The surface that the binder covers on its target, a DUF411 domain-containing protein from an Acidobacteriota bacterium, is built mostly from loops, with short contributions from helices and strands. It mixes cysteines and small polar residues with methionines, prolines and a few acidic side chains. Both the complexes and the rankings below come from computation; nothing here has been measured, and whether any of these designs binds is unknown.

Target sequence: MRSKRILAALIATASLTAAPVAQQRRAADPVVEVFKTSTCGCCSKWIDHLRSAGFSVSFIDMPQAELDKLKAKRGVPAVVHSCHTALLGRYVLEGHIPASEVKRLLREQPNVVGIAVPGMPPGSPGMEVAERDLPTYNVLSFDKQGRTRVFSTQKP

Starting binder sequence: MRLTIYFSKDLTEKEKKEAKEVAEELLEEYFPDLDPDDYDEVQIILFGDGDNFMVSVYVKTKGGPYQFLAMFEFPKKLQ

On the target, the covered surface falls into several patches: a polar, cysteine-bearing stretch from T37 to C42 with K45 close by; a loop from A78 to C83; a run from P118 to P122 that includes M120; and a segment from M127 to T136 that carries E128 and E131. The binder is a 79-residue minibinder that meets them mainly through its four strands. In the starting model, binder Y6 lies against target P122, E131 and L134, F47 covers C42, K45 and M127, D49 reaches C40 and G41, and Y58 hydrogen-bonds to the backbone of P118 and M120. Each step below is compared with the working design, the best-ranked sequence so far.

Step 1 is the single substitution Q43M, in strand 2 of the binder. It ranks far better, and M43 enters the working design. Q43 only grazes target P122 and P135, whereas M43 rests firmly against both. The likely reason is polarity: methionine's flexible, apolar side chain suits two prolines better than glutamine's amide does. Nearby, D49 exchanges its contacts with C40 and G41 for a salt bridge with target K45.

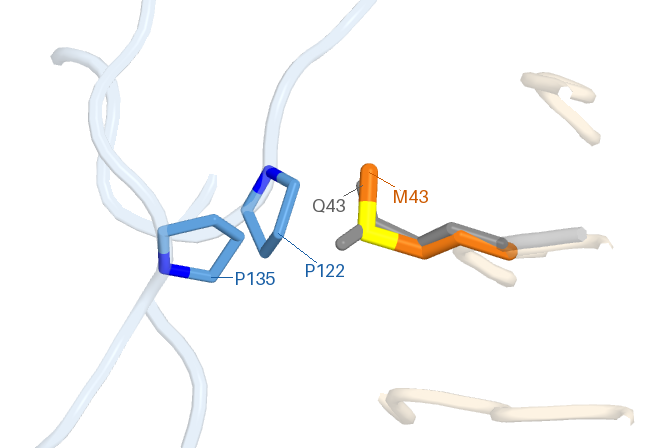
Close-up of Q43M, with the old side chain in gray, the new one in orange and target residues P122 and P135 in blue. Dashes in these pictures mark polar contacts in a single prediction; some don't hold up in repeat predictions, and the text doesn't count them.

Step 2 tries F47L, also in strand 2. It ranks worse, so F47 stays. The phenylalanine covers target C42, K45 and M127; the leucine keeps C42 and M127, gives up K45 and picks up M120. Around it, D49 loses its salt bridge with K45 but gains hydrogen bonds to the backbone of C40 and G41, while N52 loses one to T39. With gains and losses this mixed, the contacts do not explain the result.

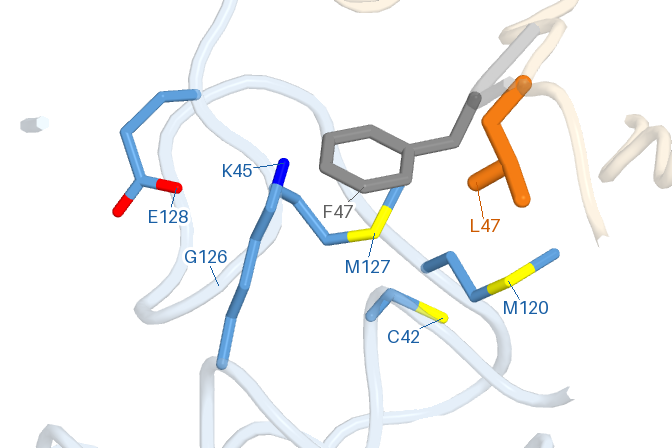
Close-up of F47L, showing the old and new side chains beside target residues C42, K45, M120 and M127.

Step 3 combines K9R/F47E, one substitution in a loop and one in strand 2. Predicted binding is stronger, and both are carried forward. K9 lies along target E128, V129 and A130; R9 hydrogen-bonds to the backbone of V129, and its own backbone pairs with that of E128. E47 still touches C42 and M127, adds G41, and hydrogen-bonds to the backbone of C42. The new polar contacts may outweigh the lost aromatic surface and the lost D49–K45 salt bridge, but the pair cannot be separated here.

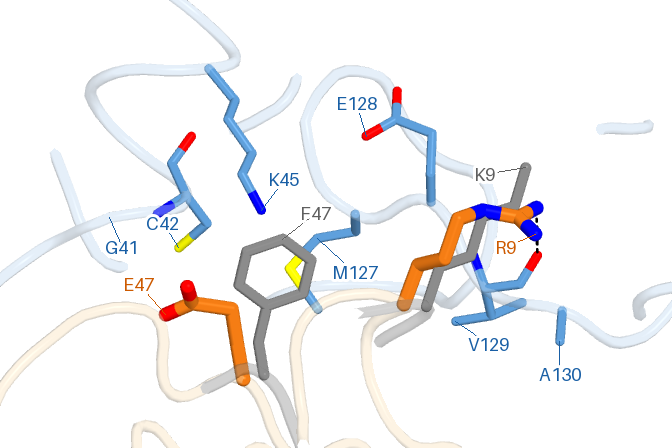
Close-up of K9R and F47E, with target residues G41, C42, K45, M127, E128 and V129 around them.

Step 4 makes four substitutions, F7Y/I45V/E47A/K62P. The set is computed to be favorable and becomes part of the working design. Y7, in strand 1, makes only light contact with target E128, V129 and A130, and P62 sits in a loop away from the target. In strand 2, V45 keeps P122 and adds M120. A47 gives up the hydrogen bond to C42 and the contacts with G41 and C42, settling against M120 and M127 instead. A small apolar residue plausibly suits those two methionines, though no single substitution can claim the gain.

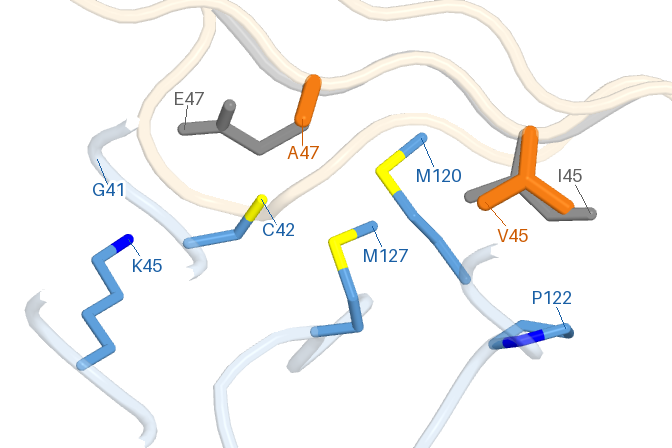
Close-up of I45V and E47A, with target residues C42, M120, P122 and M127 nearby.

Step 5 brings together S8A/M54K/P65Q. It ranks better, and all three are kept. A8, in a loop, grazes the same target residues as S8 did: M127, E128 and V129. In strand 3, K54 holds M54's contacts with C83 and M120 and extends to C40. Q65, in a loop, hydrogen-bonds to target N138, which P65 did not reach. D49 also gains hydrogen bonds to T39 and to the backbone of C40. The added polar contacts are a reasonable explanation, but a shared one.

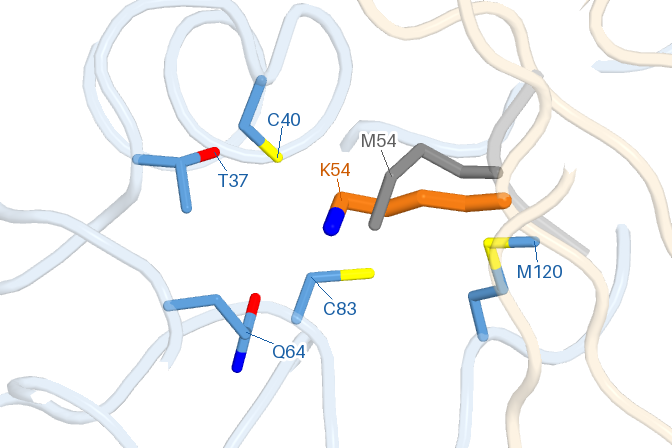
Close-up of M54K, showing the side chains at position 54 with target residues C40, Q64, C83 and M120.

Step 6 tests V45I/D49E/F68Y. Predicted binding is weaker, and the working design is unchanged. I45 makes the same contacts as V45, with target M120 and P122. E49 loses the hydrogen bonds to T39 and to the backbone of C40, and gains one to T37. In strand 4, Y68 keeps F68's contacts with V79, P118 and G119 and adds a hydrogen bond to the backbone of H81. Glutamate's extra length may fit the T39–C40 site less well than aspartate, but the extra bond at position 68 clearly does not rescue the set.

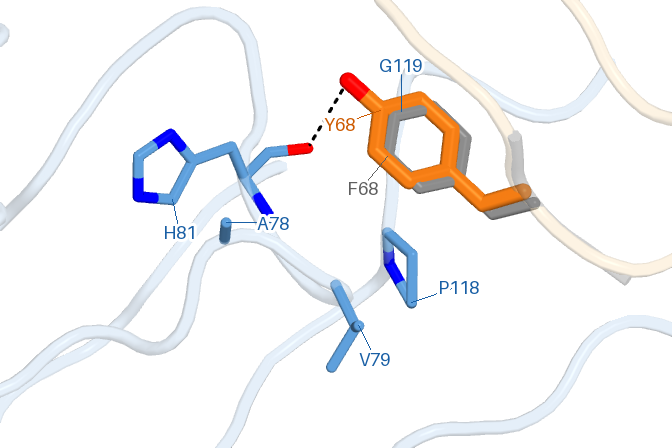
Close-up of F68Y, with target residues V79, H81, P118 and G119 around the ring.

Step 7 makes A8R/D10E/D49G/V55A. The combination ranks worse and is set aside. R8 makes only light contact with target K45, E128, V129 and A130. E10 loses the salt bridge that D10 forms with K45, and A55 grazes M120 much as V55 did. G49 has no side chain to replace D49's hydrogen bonds to T39 and to the backbone of C40, a likely contributor to the poorer ranking. R9 also loses its backbone pairing with E128 and its contact with V129.

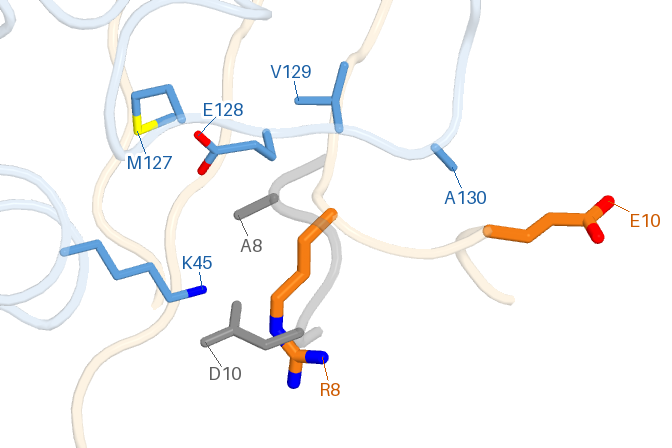
Close-up of A8R and D10E, with target residues K45, E128, V129 and A130 facing them.

Step 8 groups Y58F/Y66F/A70P. It is computed to be neither favorable nor unfavorable, and the working design stands. In strand 3, F58 loses Y58's hydrogen bonds to the backbone of target P118 and M120, but lies against M120 as well as P121. In its loop, F66 rests on P135 just as Y66 did, and M43 regains P135. P70, in strand 4, has no steady target contact. The added apolar contact may offset the lost hydrogen bonds, although the grouping leaves that open.

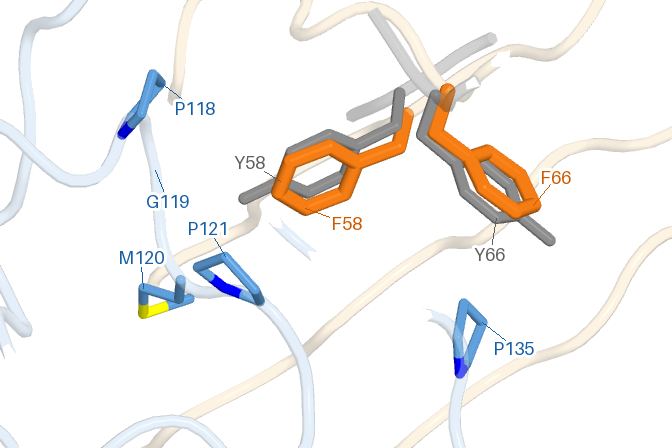
Close-up of Y58F and Y66F, with target residues P118, M120, P121 and P135 in view.

Step 9 tries A8S/E24K/Y66F. The ranking hardly moves, and none of the three is adopted. S8 grazes target M127, E128 and V129 exactly as A8 does, and K24, in helix 1, does not steadily touch the target. F66 again keeps Y66's contact with P135, while M43 regains P135 and Q65 adds a hydrogen bond to T136. Since the direct contacts at the substituted positions are essentially preserved, a level result is unsurprising.

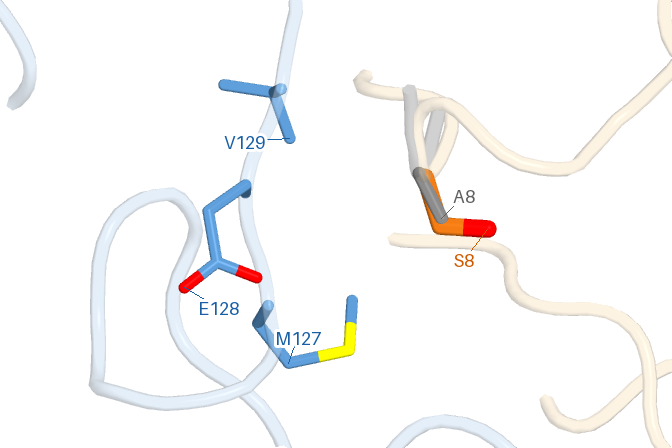
Close-up of A8S, with target residues M127, E128 and V129 beside it.

Step 10 introduces I5V/Q65I/F68I. This trio is computed to be unfavorable, and the working design is retained. V5, in strand 1, grazes target E131 as I5 did. I65 loses Q65's hydrogen bond to N138 and only brushes T136 and N138. I68 keeps P118 but loses V79 and G119, and S56 no longer lies against M120. The loss of a polar partner and of a flat aromatic ring both plausibly count, in proportions that cannot be told apart.

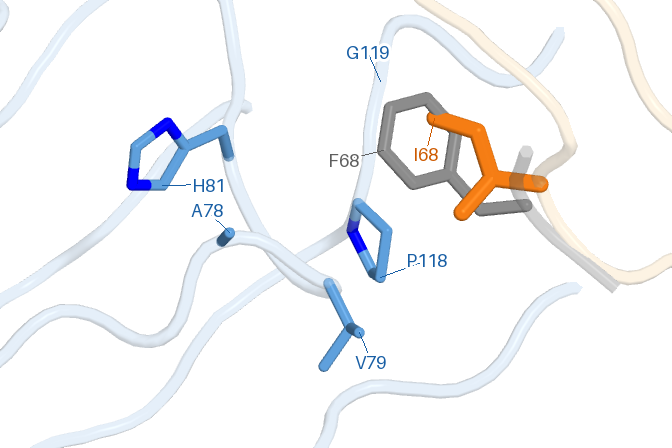
Close-up of F68I, with target residues V79, P118 and G119 around the side chain.

Step 11 combines V45A/K54A/S56D/Y66F. It ranks worse, and the working design carries on as before. A45 merely grazes target M120, P122 and M127, and A54 loses C40 and C83, keeping only a light touch on M120. In strand 3, D56 retains S56's hydrogen bond to the backbone of M120 and adds contact with G119. F66 keeps P135. The two alanines probably leave too little side chain to cover this surface, but the set cannot show which matters more.

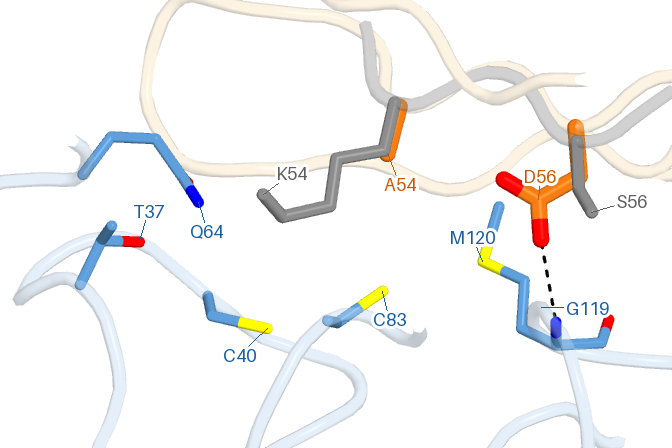
Close-up of K54A and S56D, with target residues C40, C83, G119 and M120 drawn.

Step 12 makes Y6L/S56D/F68L/M71L. Predicted binding is far weaker, and all four are left out. L6, in strand 1, keeps target P122 and E131 but loses V129 and L134. D56 again holds the backbone of M120 and touches G119. L68 keeps only P118, and L71, in strand 4, gives up firm contact with S82, C83, G119 and M120 for a light touch on H81 and G119. Y58 also loses its contacts with P118 and P121. Replacing two aromatic rings and a methionine with leucines likely strips away apolar cover, though the loss cannot be divided among them.

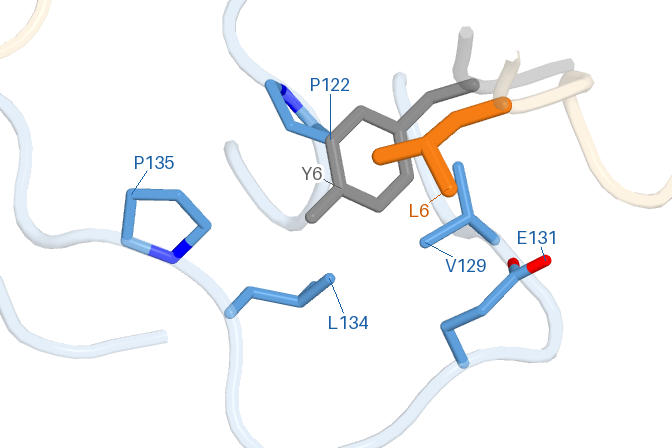
Close-up of Y6L, with target residues P122, V129, E131 and L134 around it.

Step 13 tests E24K/L46F/G48L/Y66F. The group ranks better and is carried forward. K24 remains clear of the target, and F46, in strand 2, grazes M120 and M127 as L46 did. L48 lightly touches T39, C40 and G41, where G48 reached only G41. F66 keeps P135, which M43 also regains. The backbone of G50 now hydrogen-bonds to T39, while D10 loses its salt bridge with K45. The extra contact around T39 may help, but the credit belongs to the group.

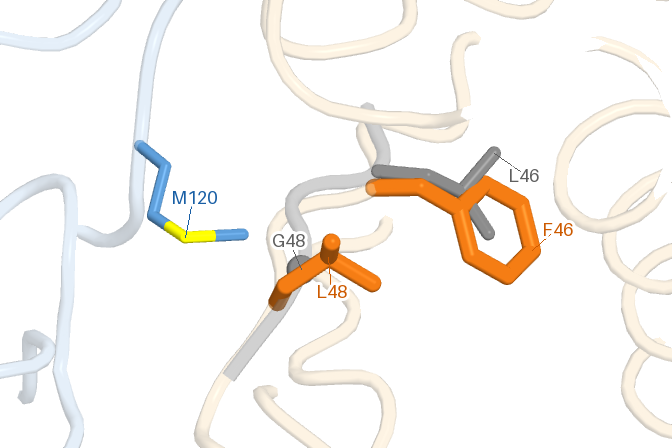
Close-up of L46F and G48L, with target residue M120 nearby.

Step 14 pairs L48F/D49Y, neighbors in strand 2. It ranks worse, and neither is kept. F48 lightly touches target T39 and G41 but loses C40. D49 hydrogen-bonds to T37, T39 and the backbone of C40; Y49 makes none of these bonds, lying instead against T39, C40 and C83. G50 loses one of its hydrogen bonds to T39, although D10 recovers its salt bridge with K45. Losing the compact acid from a polar site is the likeliest cause, with L48F a possible contributor.

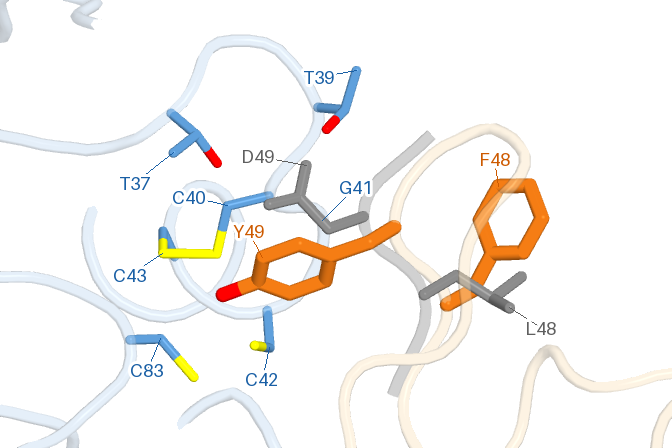
Close-up of L48F and D49Y, with target residues T37, T39, C40, G41 and C83 nearby.

Step 15 combines R9P/K54R/S56Y/E73G. The set is computed to be unfavorable, and the working design does not change. P9 loses the hydrogen bond to the backbone of target V129 and only grazes K45 and E128. R54 keeps K54's hydrogen bond to Q64 but loses C83 and M120. Y56 lies against G119 and M120 without S56's hydrogen bond to the M120 backbone, and G73, in strand 4, drops a light contact with Q64. Proline's lack of positive charge beside E128 may hurt, but the other changes could matter as much.

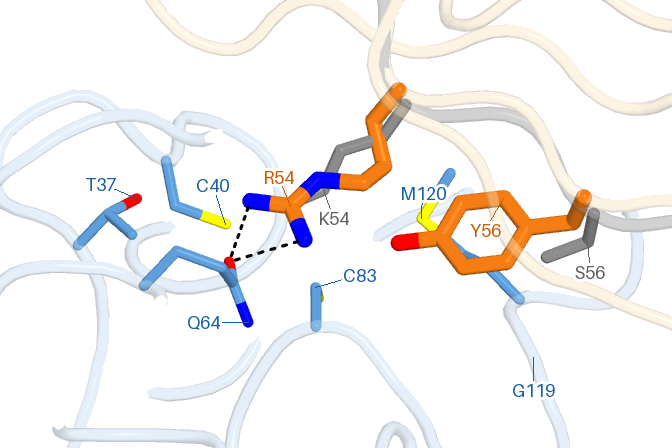
Close-up of K54R and S56Y, with target residues Q64, C83, G119 and M120 in view.

Step 16 is R9K alone. The ranking is about the same, so R9 stays in place. Both side chains lie against target E128 and V129. K9 loses R9's hydrogen bond to the backbone of V129 but gains a backbone-to-backbone bond with E128. Either positive charge appears compatible with this acidic spot.

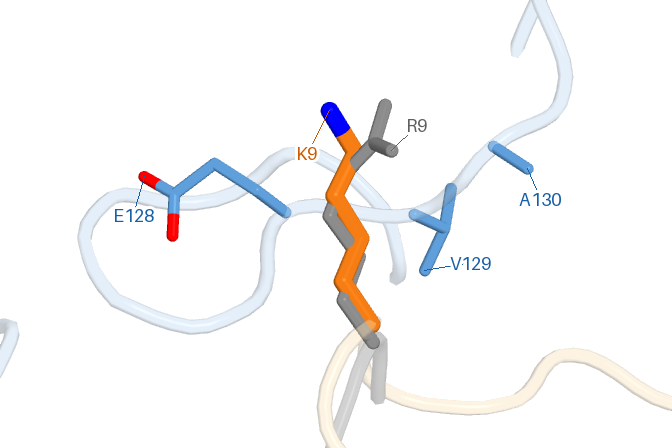
Close-up of R9K, with target residues E128, V129 and A130 beside the two side chains.

The best design overall is the one formed at step 13, which ranks far better than the starting sequence and has a confidently predicted interface.

Final binder sequence: MRLTIYYARDLTEKEKKEAKEVAKELLEEYFPDLDPDDYDEVMIVFALDGDNFKVSVYVKTPGGQFQFLAMFEFPKKLQ

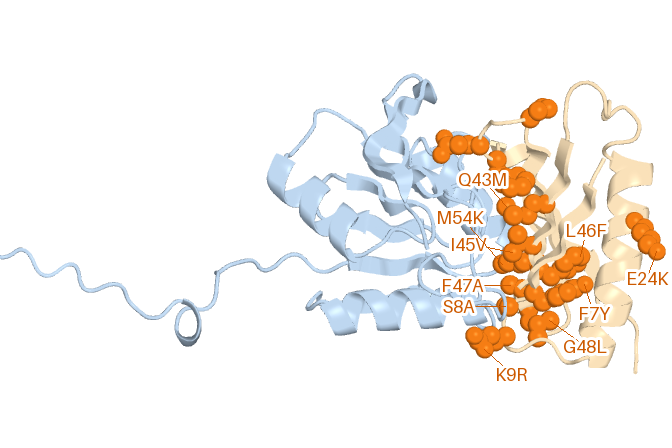
The whole final complex, with the target in pale blue, the binder in pale orange and the side chains that differ from the start shown as orange spheres.

What this target wants, as far as the predictions go, is apolar cover over its prolines and methionines, joined to precise polar contacts at its edges. The clearest lesson is at binder position 43, where methionine alone gives a large predicted gain against target P122 and P135. Around the same prolines, the predictions favor keeping tyrosine at 6; at 66, phenylalanine and tyrosine both hold P135. Phenylalanine at 68 and methionine at 71 cover the V79–G119 and S82–M120 surfaces, and the smaller or more polar replacements tried there appear only in sets that rank worse.

In the polar T37–C40 stretch, aspartate at 49 is the side chain to keep: glutamate, glycine and tyrosine all come with poorer rankings, though never alone. Lysine at 54 and serine at 56 also belong to the best design, and their tested replacements fare no better in company. Position 9 favors a positive charge near E128, with arginine and lysine nearly interchangeable. Position 47 resists a simple rule, since leucine ranks worse than phenylalanine, while glutamate and then alanine arrive in sets that rank better.

The predictions advise against trimming the aromatic residues at 6 and 68, removing the acid at 49, or placing proline at 9. Because most of these changes were tested in groups, each is best treated as a lead to isolate, not a settled rule.